A phenylalanine on the N-terminal strand of the acyl-CoA thioester hydrolase YbgC marked this site, where the strand's exposed edge lay beside a helix and a lysine-bearing loop. The binder was a nanobody. All structures here were modeled, so every effect on binding is a prediction and not a measurement.

Target sequence: MSKMLFRWPIRVYYEDTDASGVVYHARYLFFYERARTEMLREKGYNQQYMLDKQVGFVVSRMTIDYRKPAKLDDQLVVESEIMSIRGASLTFIQRIVDCKGLVISNAECLVVCVNSSQMKPIALPKSIVAEFK

Starting nanobody: QVQLVESGGGLVQAGGSLRLSCAASGFTISGSNAHWYRQAPGKEREWVAAILGPDDTTHYADSVKGRFTISRDNAKNTVYLQMNSLKPEDTAVYYCNVYAPISPRWVLEYWGQGTQVTVSA

Predicted complex (target, then binder):
């Protein structure tokens, strides 16, 4: 059985670490967000498209498990897939793996498609639904 | 059709050796990332070893370092796990996992159905 995954590389920089020498837990949110952004970009939902169509994607809920610490200069990969699609929302299942493939963190992220000027939910573009259905 | 098939499991006495095979069909294993996992009854699946493309860099869990060796034979489209100095705690179903690249940022992830390894005291 196969599963199609998007992989986005992340290098841990000095700014990502805290006084204990490991990545500060809130920085994981940025790693996950970058991966979702780039996954959508590869499907045509870049910043120009967002501006032209007044479309935004906002996080409604996120759950993160922290399994192993990441450290300065680690090379990580964020793996992302879309678990489910509803009228206005996408549920992402994501994980961060180290250079060996060992899982550092898991996440589930509920994202809502909105009209960016009014921040009201709108239906997902049909192309997203077709691509990930 | 695309599949991964593990073989080579069985019953072995402590201190013995087994060689597991993970044969891929329907896709090319060369340059891919491949992993072995194991799962003992009532426990979560545990990572064991990795061989990473394109340069075949290998990594091991601390519990198996020095005893297990992961390797790849591209001509046979097969990943191996050589298990030496086996211990009863190595008893588990062993699973092969392969990431097959589609493009620079997209992979297909495959899992085998597993092969049982039982190590008697």
């Amino acid at each position: 059985m196969s599963k199609m995954l998007f992989r986005w590389p992340i290098r841990v920089y000095y700014e990502d670490t805290d006084a204990s020498g490991v990545v500060y837990h809130a920085r994981y949110l940025f790693f996950y967000e970058r991966a979702r952004t780039e996954m959508l970009r590869e499907k045509g939902y870049n910043q120009q498209y967002m501006l032209d169509k007044q479309v935004g994607f906002v996080v409604s809920r996120m759950t993160i498990d922290y399994r192993k610490p990441a450290k300065l200069d680690d090379q990580l990969v964020v793996e992302s897939e879309i678990m489910s699609i509803r009228g206005a929302s996408l549920t992402f299942i994501q994980r961060i793996v180290d250079c060996k493939g060992l899982v550092i963190s898991n996440a589930e992220c509920l994202v809502v498609c909105v009209n960016s000027s009014q921040m009201k939910p709108i239906a997902l573009p049909k192309s997203i639904v077709a691509e990930f259905k | 059709q695309v599949q991964l098939v593990e073989s080579g499991g069985g019953l072995v006495q402590a201190g013995g050796s087994l060689r597991l095979s993970c044969a891929a069909s329907g896709f090319t294993i060369s340059g891919s990332n491949a992993h072995w996992y194991r799962q003992a009854p009532g426990k979560e699946r545990e990572w064991v070893a990795a061989i990473l493309g394109p340069d075949d860099t290998t990594h091991y869990a601390d519990s198996v370092k020095g005893r297990f060796t992961i390797s790849r034979d591209n001509a046979k489209n097969t990943v191996y796990l050589q298990m030496n100095s086996l211990k009863p705690e190595d008893t588990a179903v062993y699973y092969c996992n392969v990431y097959a690249p589609i493009s620079p940022r997209w992979v297909l992830e495959y899992w085998g159905q597993g092969t049982q390894v039982t190590v008697s005291a």

Residues are numbered sequentially along each chain, without an antibody scheme. At the start, the nanobody's CDR3 ran alongside that strand, with Arg105, Val107 and Glu109 making backbone hydrogen bonds to target Arg7, Leu5 and Lys3, respectively. Target Phe6 lay against nanobody Arg105 and Trp106.

The first variant had proline in place of Leu108, a CDR3 residue that rested on target Ser2 and Met4. Predicted affinity was far lower, and no reliable binding pose emerged. Proline's ring probably distorted the paired strand.

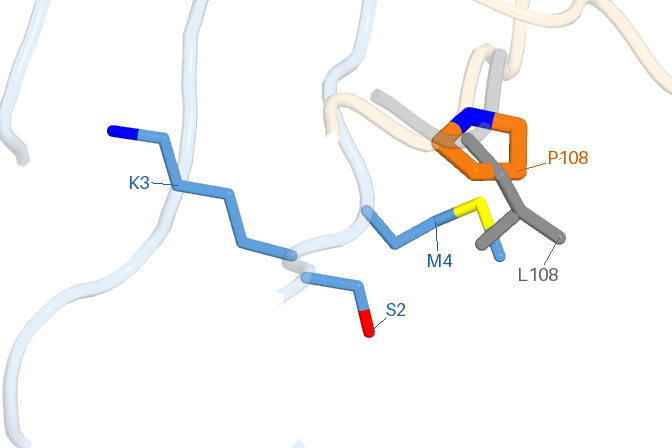
Proline in place of Leu108 near target Ser2, Lys3 and Met4, with the old side chain gray, the new one orange and target residues blue. These views use one predicted model apiece and draw its polar contacts as dashes; a bond that most other predictions lack is treated as absent in the text.

Next came phenylalanine in place of CDR3 Arg105, whose side chain touched target Phe6, Trp8, Pro9 and Glu42. The mutation was predicted to be tolerated, without a gain, and was not kept. The ring still met Phe6 and Trp8 and the backbone bond to Arg7 survived, suggesting that the positive charge was dispensable.

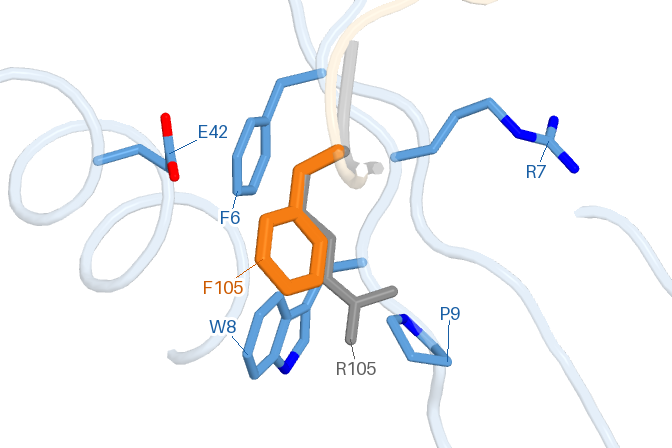
Phenylalanine in place of Arg105, with target Phe6, Arg7, Trp8, Pro9 and Glu42.

One variant combined asparagine in place of CDR1 His35, which grazed target Lys100 and Gly101, with glutamate in place of CDR3 Tyr110, which lay on target Ser2. Predicted binding was weaker than for the start. Glu110 hydrogen-bonded to target Met1 and Ser2, but Asn35 made no lasting contact, and packing against target Arg7, Lys100 and Leu102 was lost. Neither mutation could be blamed individually.

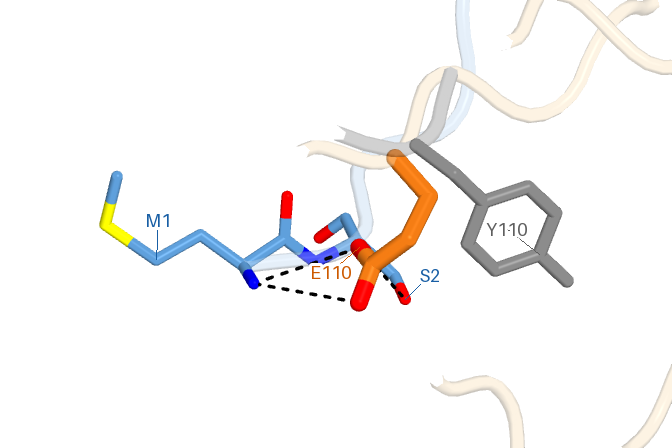
Glutamate in place of Tyr110, with target Met1 and Ser2.

Threonine in place of Tyr110 changed only the nanobody residue lying on target Ser2. Predicted affinity increased, making this the best design so far. Thr110 hydrogen-bonded to Ser2, and neighboring Trp111 gained a backbone bond to target Met1. Nanobody His35 and Leu108 also settled onto target Gly101 and Lys3, respectively, although Tyr99 left target Arg7. A small, strand-favoring polar residue apparently let the pairing extend to the target's N-terminus.

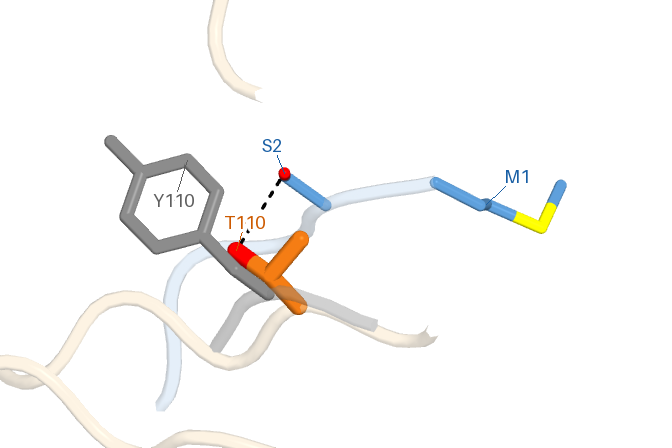
Threonine in place of Tyr110, with target Met1 and Ser2.

On that background came lysine in place of CDR3 Tyr99, which packed against target Leu5 and Glu79 and hydrogen-bonded to target Arg95. This was computed to be favorable, and the best design so far now carried Lys99 and Thr110. Lys99 formed a salt bridge with Glu79. That charge pairing seemingly outweighed the costs to nanobody Glu109, which lost its bridge to Arg95 and sat near the like-charged Glu79.

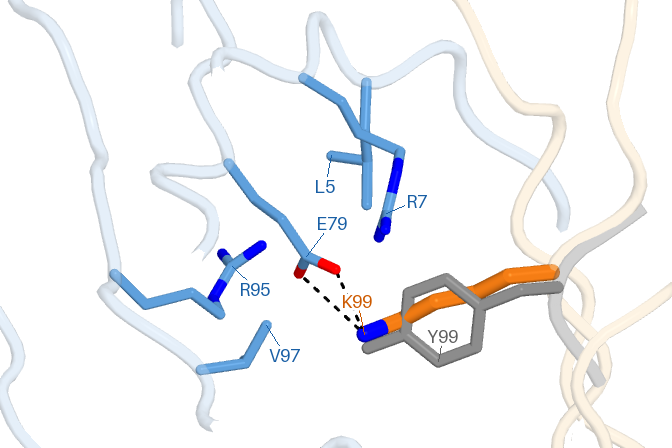
Lysine in place of Tyr99, with target Leu5, Arg7, Glu79, Arg95 and Val97.

Glutamate in place of Ile102 altered a CDR3 contact with target Met4. Predicted affinity was essentially unchanged, and isoleucine stayed. Glutamate also leaned on Met4, presumably through its methylene groups, so this position did not seem to need a hydrophobic residue.

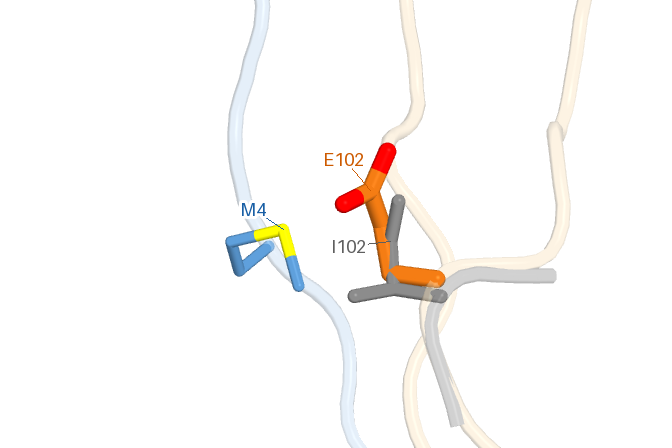
Glutamate in place of Ile102, with target Met4.

Valine in place of Trp106 was paired with isoleucine in place of Thr110, both in CDR3. The tryptophan had nestled among target Met4, Leu5, Phe6, Met39 and Lys43 and hydrogen-bonded to Glu42, while the threonine bonded to target Ser2. Predicted affinity fell steeply. Both new side chains only brushed the target, the pose shifted, and nanobody Arg105 left target Pro9. Valine was probably too small to span strand and helix, though the missing Thr110 hydroxyl may have contributed.

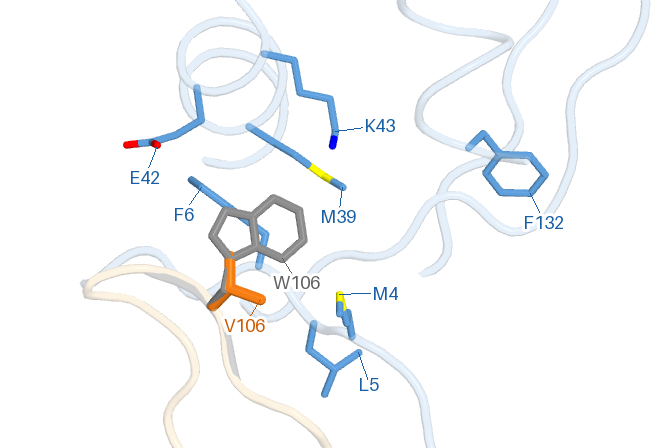
Valine in place of Trp106, with target Met4, Leu5, Phe6, Met39, Glu42, Lys43 and Phe132.

Another variant had tyrosine in place of CDR2 Leu52, which lay against target Lys100, and glutamine in place of Trp106, the residue between the target's strand and helix. The pair was predicted to be severely damaging, and the model found no convincing pose. Glutamine can donate a hydrogen bond but lacks the indole's broad nonpolar face, a plausible cause that could not be separated from the CDR2 mutation.

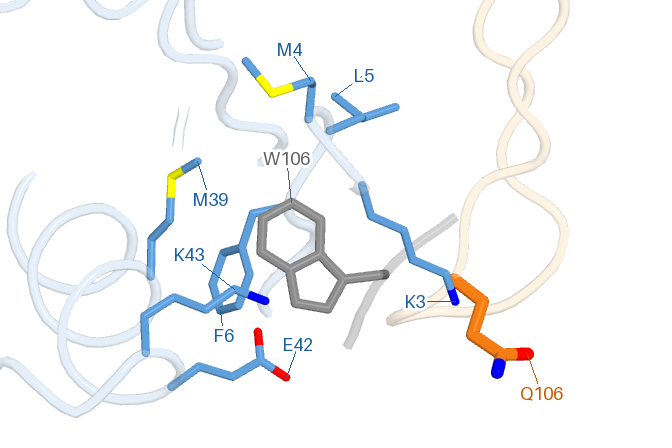
Glutamine in place of Trp106, with target residues including Met4, Phe6, Met39, Glu42 and Lys43.

Histidine in place of CDR3 Val107, which packed on target Leu5 and Arg7, came with alanine in place of Thr110, the partner of target Ser2. Predicted affinity was lower. His107 kept the backbone bond to Leu5 and hydrogen-bonded to Arg7, but no longer packed on Leu5. Ala110 scarcely reached the target, and nanobody Leu108 left Ser2 as nanobody Val2 came against it. Either the lost packing or the lost hydroxyl could have been responsible.

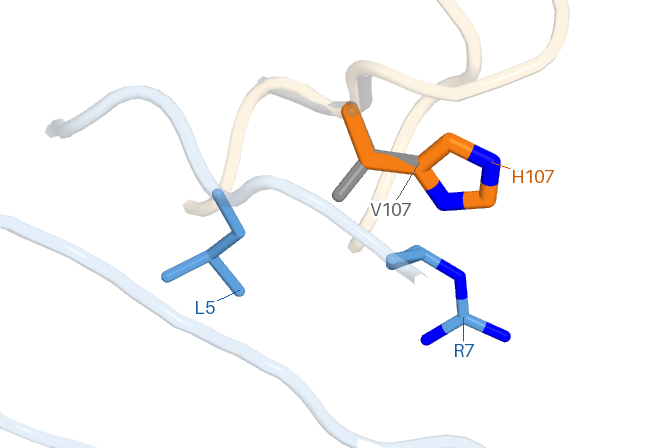
Histidine in place of Val107, with target Leu5 and Arg7.

Glycine in place of Leu108 removed the nanobody side chain covering target Ser2 and Met4. Predicted binding was much weaker. Gly108 only skimmed target Ser2 and Lys3, and Thr110 lost its hydrogen bond. Nanobody Glu109 regained its bridge to target Arg95, but Lys99 also approached that positive charge. Lost packing and a floppier backbone likely loosened the strand.

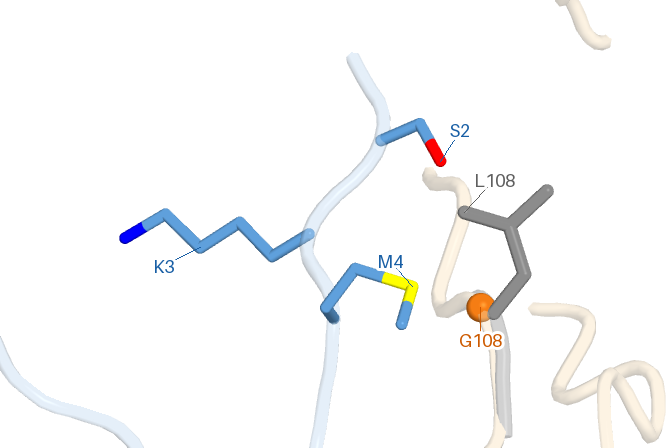
Glycine in place of Leu108, with target Ser2, Lys3 and Met4.

Valine in place of Glu109 followed. This CDR3 glutamate packed on target Lys3 and Leu5 and formed a salt bridge with Lys3, while lying near target Glu79. The mutation was computed to be strongly unfavorable. Valine retained the backbone bond and the Leu5 contact but lost the side-chain interactions with Lys3, suggesting that strand pairing alone was insufficient here.

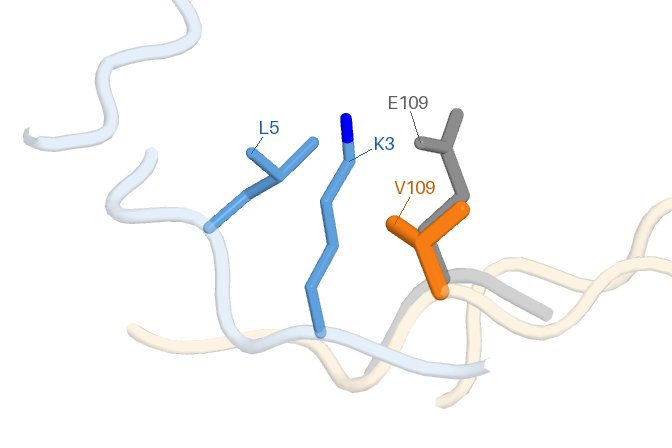
Valine in place of Glu109, with target Lys3 and Leu5.

Isoleucine in place of Leu108 and aspartate in place of Glu109 reshaped the nanobody side chains on target Ser2 and Met4 and on target Lys3 and Leu5, respectively. Predicted affinity decreased. Ile108 made only glancing contact, Asp109 formed no salt bridge, and Thr110 touched Ser2 without hydrogen-bonding. With the chemistry conserved, shape and reach were the likely problems, at either position or both.

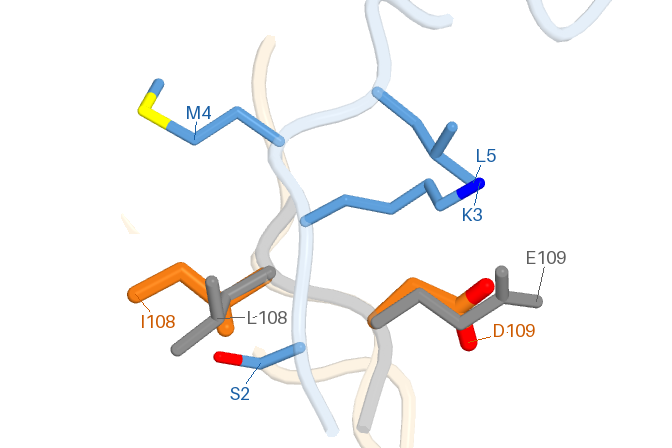
Isoleucine in place of Leu108 and aspartate in place of Glu109, with target Ser2, Lys3, Met4 and Leu5.

Glycine in place of Arg105, which lay on target Phe6, Trp8 and Pro9, was combined with phenylalanine in place of Leu108, which covered target Ser2 and Met4. Together they were predicted to be damaging. Gly105 kept only its backbone bond to Arg7, and Phe108 packed on Ser2 and Lys3 but missed Met4. Both gave up hydrophobic contact, so either may have mattered.

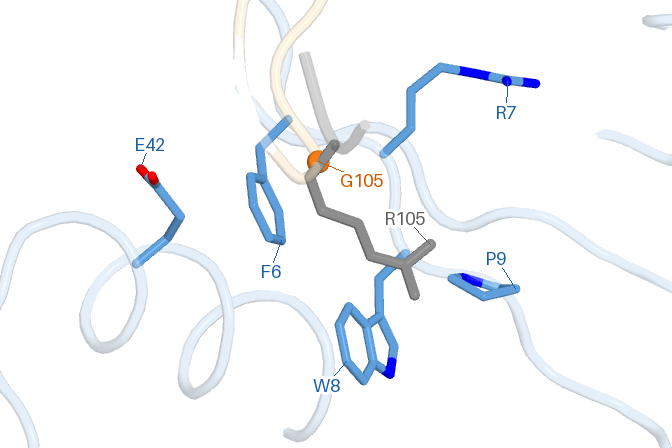
Glycine in place of Arg105, with target Phe6, Arg7, Trp8, Pro9 and Glu42.

Arginine in place of CDR1 His35, which touched target Gly101, accompanied proline in place of Val107, which paired with target Leu5 and packed on Arg7. Predicted affinity was far lower, with no dependable pose. Proline has no amide hydrogen to donate and probably broke the pairing with Leu5, though the long arginine may also have interfered.

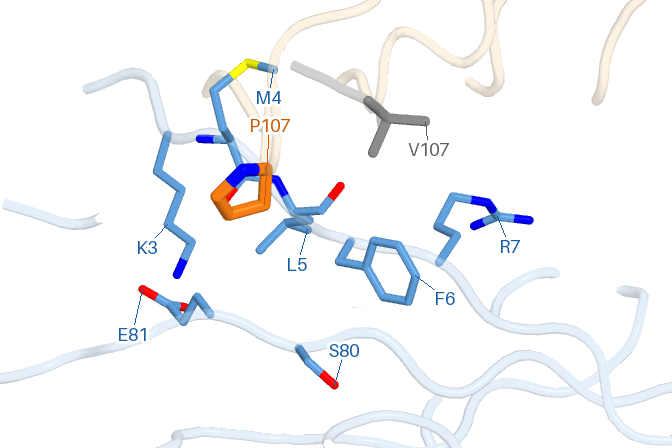
Proline in place of Val107, laid onto the earlier design's pose, with target residues including Leu5, Phe6 and Arg7.

Phenylalanine in place of His35, again at target Gly101, was tried with alanine in place of Arg105, over target Phe6, Trp8 and Pro9. Predicted binding was about as strong as before, and neither mutation was kept. Phe35 still met Gly101, while Ala105 retained the Phe6 contact and the backbone bond to Arg7. Most of the arginine side chain therefore appeared expendable.

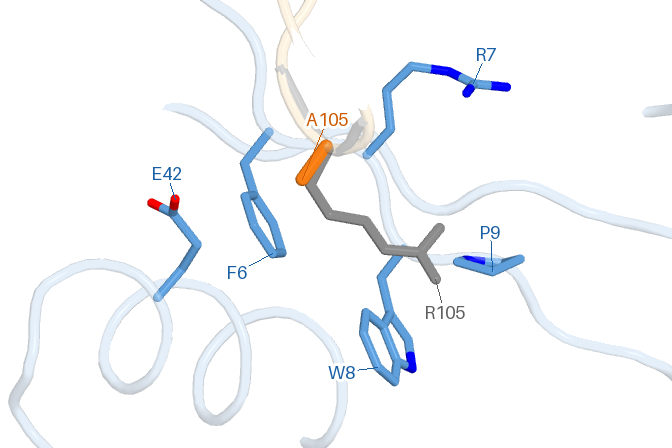
Alanine in place of Arg105, with target Phe6, Arg7, Trp8, Pro9 and Glu42.

Proline in place of Leu108, the residue on target Ser2 and Met4, was then tested alongside Lys99 and Thr110. Predicted affinity decreased sharply. Pro108 did touch Met4 this time, but the Ser2 contact and the Thr110 hydrogen bond disappeared, again consistent with a distorted strand.

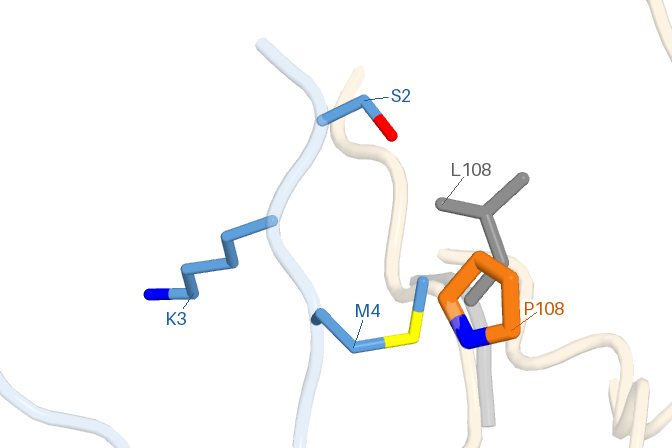
Proline in place of Leu108, with target Ser2, Lys3 and Met4.

Arginine in place of Glu109 reversed the nanobody charge that paired with target Lys3. This was predicted to be tolerated, with no real advantage, so glutamate remained. Arg109 kept the backbone bond and Leu5 packing and formed a salt bridge with target Glu81, despite nearing target Arg95. This mixed-charge patch apparently accepted either sign, provided the side chain reached a partner, as valine and aspartate had not.

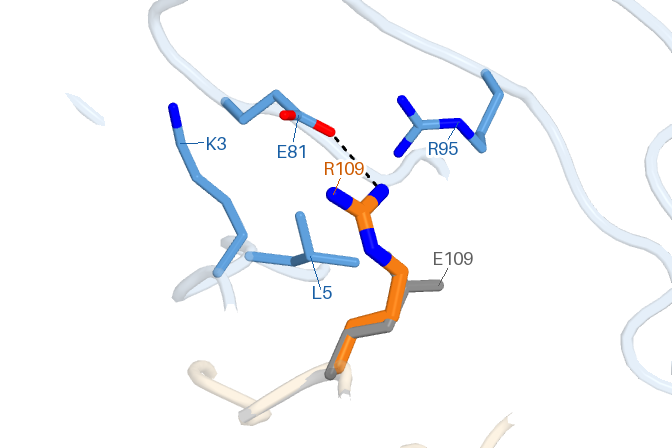
Arginine in place of Glu109, with target Lys3, Leu5, Glu81 and Arg95.

Aspartate in place of CDR1 Asn33 came with isoleucine in place of CDR2 Thr58, and neither original residue touched the target consistently. Predicted affinity was higher, and both mutations were kept. The new residues made no steady contact either, although nanobody Glu109 recovered its salt bridge with target Arg95. The contacts did not explain how the pair acted or which mutation mattered.

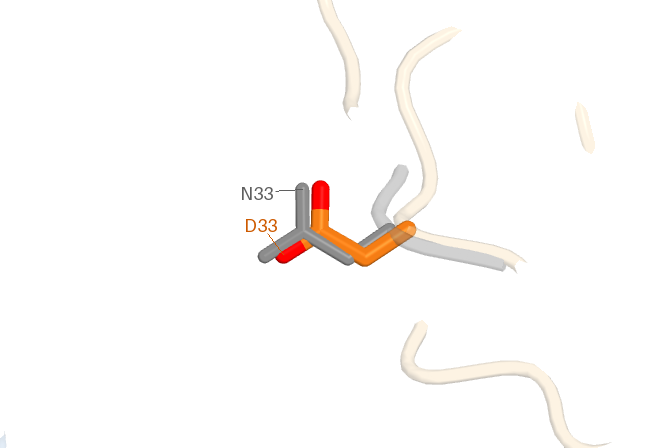
Aspartate in place of Asn33, with no target residue close enough to be drawn.

That variant, carrying Asp33, Ile58, Lys99 and Thr110, was the best overall. Its predicted binding was much stronger than that of the start, and its interface was modeled with confidence.

Final nanobody: QVQLVESGGGLVQAGGSLRLSCAASGFTISGSDAHWYRQAPGKEREWVAAILGPDDTIHYADSVKGRFTISRDNAKNTVYLQMNSLKPEDTAVYYCNVKAPISPRWVLETWGQGTQVTVSA

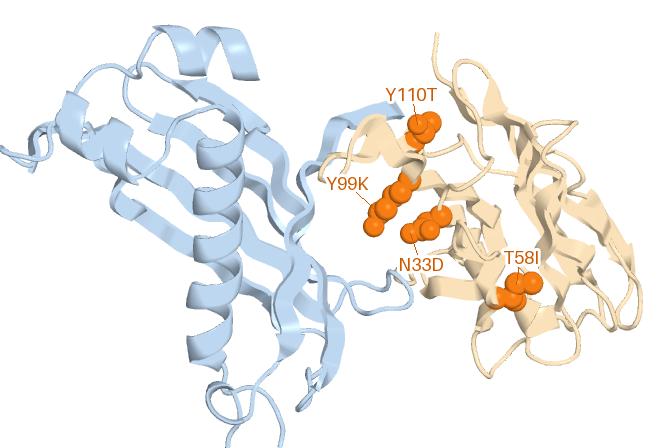
The final complex, with the target pale blue, the nanobody pale orange and side chains that differ from the start as orange spheres.

The predictions favored a CDR3 that paired backbone to backbone with the target's N-terminal strand, from Met1 to Arg7. Along it, they favored leucine at nanobody position 108 against target Met4, a long charged side chain at 109, and a small polar threonine at 110 beside target Ser2. Lysine at 99 suited target Glu79. Tryptophan at 106, between target Phe6 and the helix, and valine at 107, over target Leu5, looked worth keeping, although they were only replaced alongside other mutations.

Nanobody positions 102 and 105 were more permissive. Nanobody His35, Trp47, Leu52 and His59 held the target's loop around Lys100 and Leu102, and framework Glu44 bridged to target Arg67, but none was tested alone. The predictions argued against proline or glycine within the paired strand, smaller residues at 106, and side chains at 109 unable to reach a charged partner.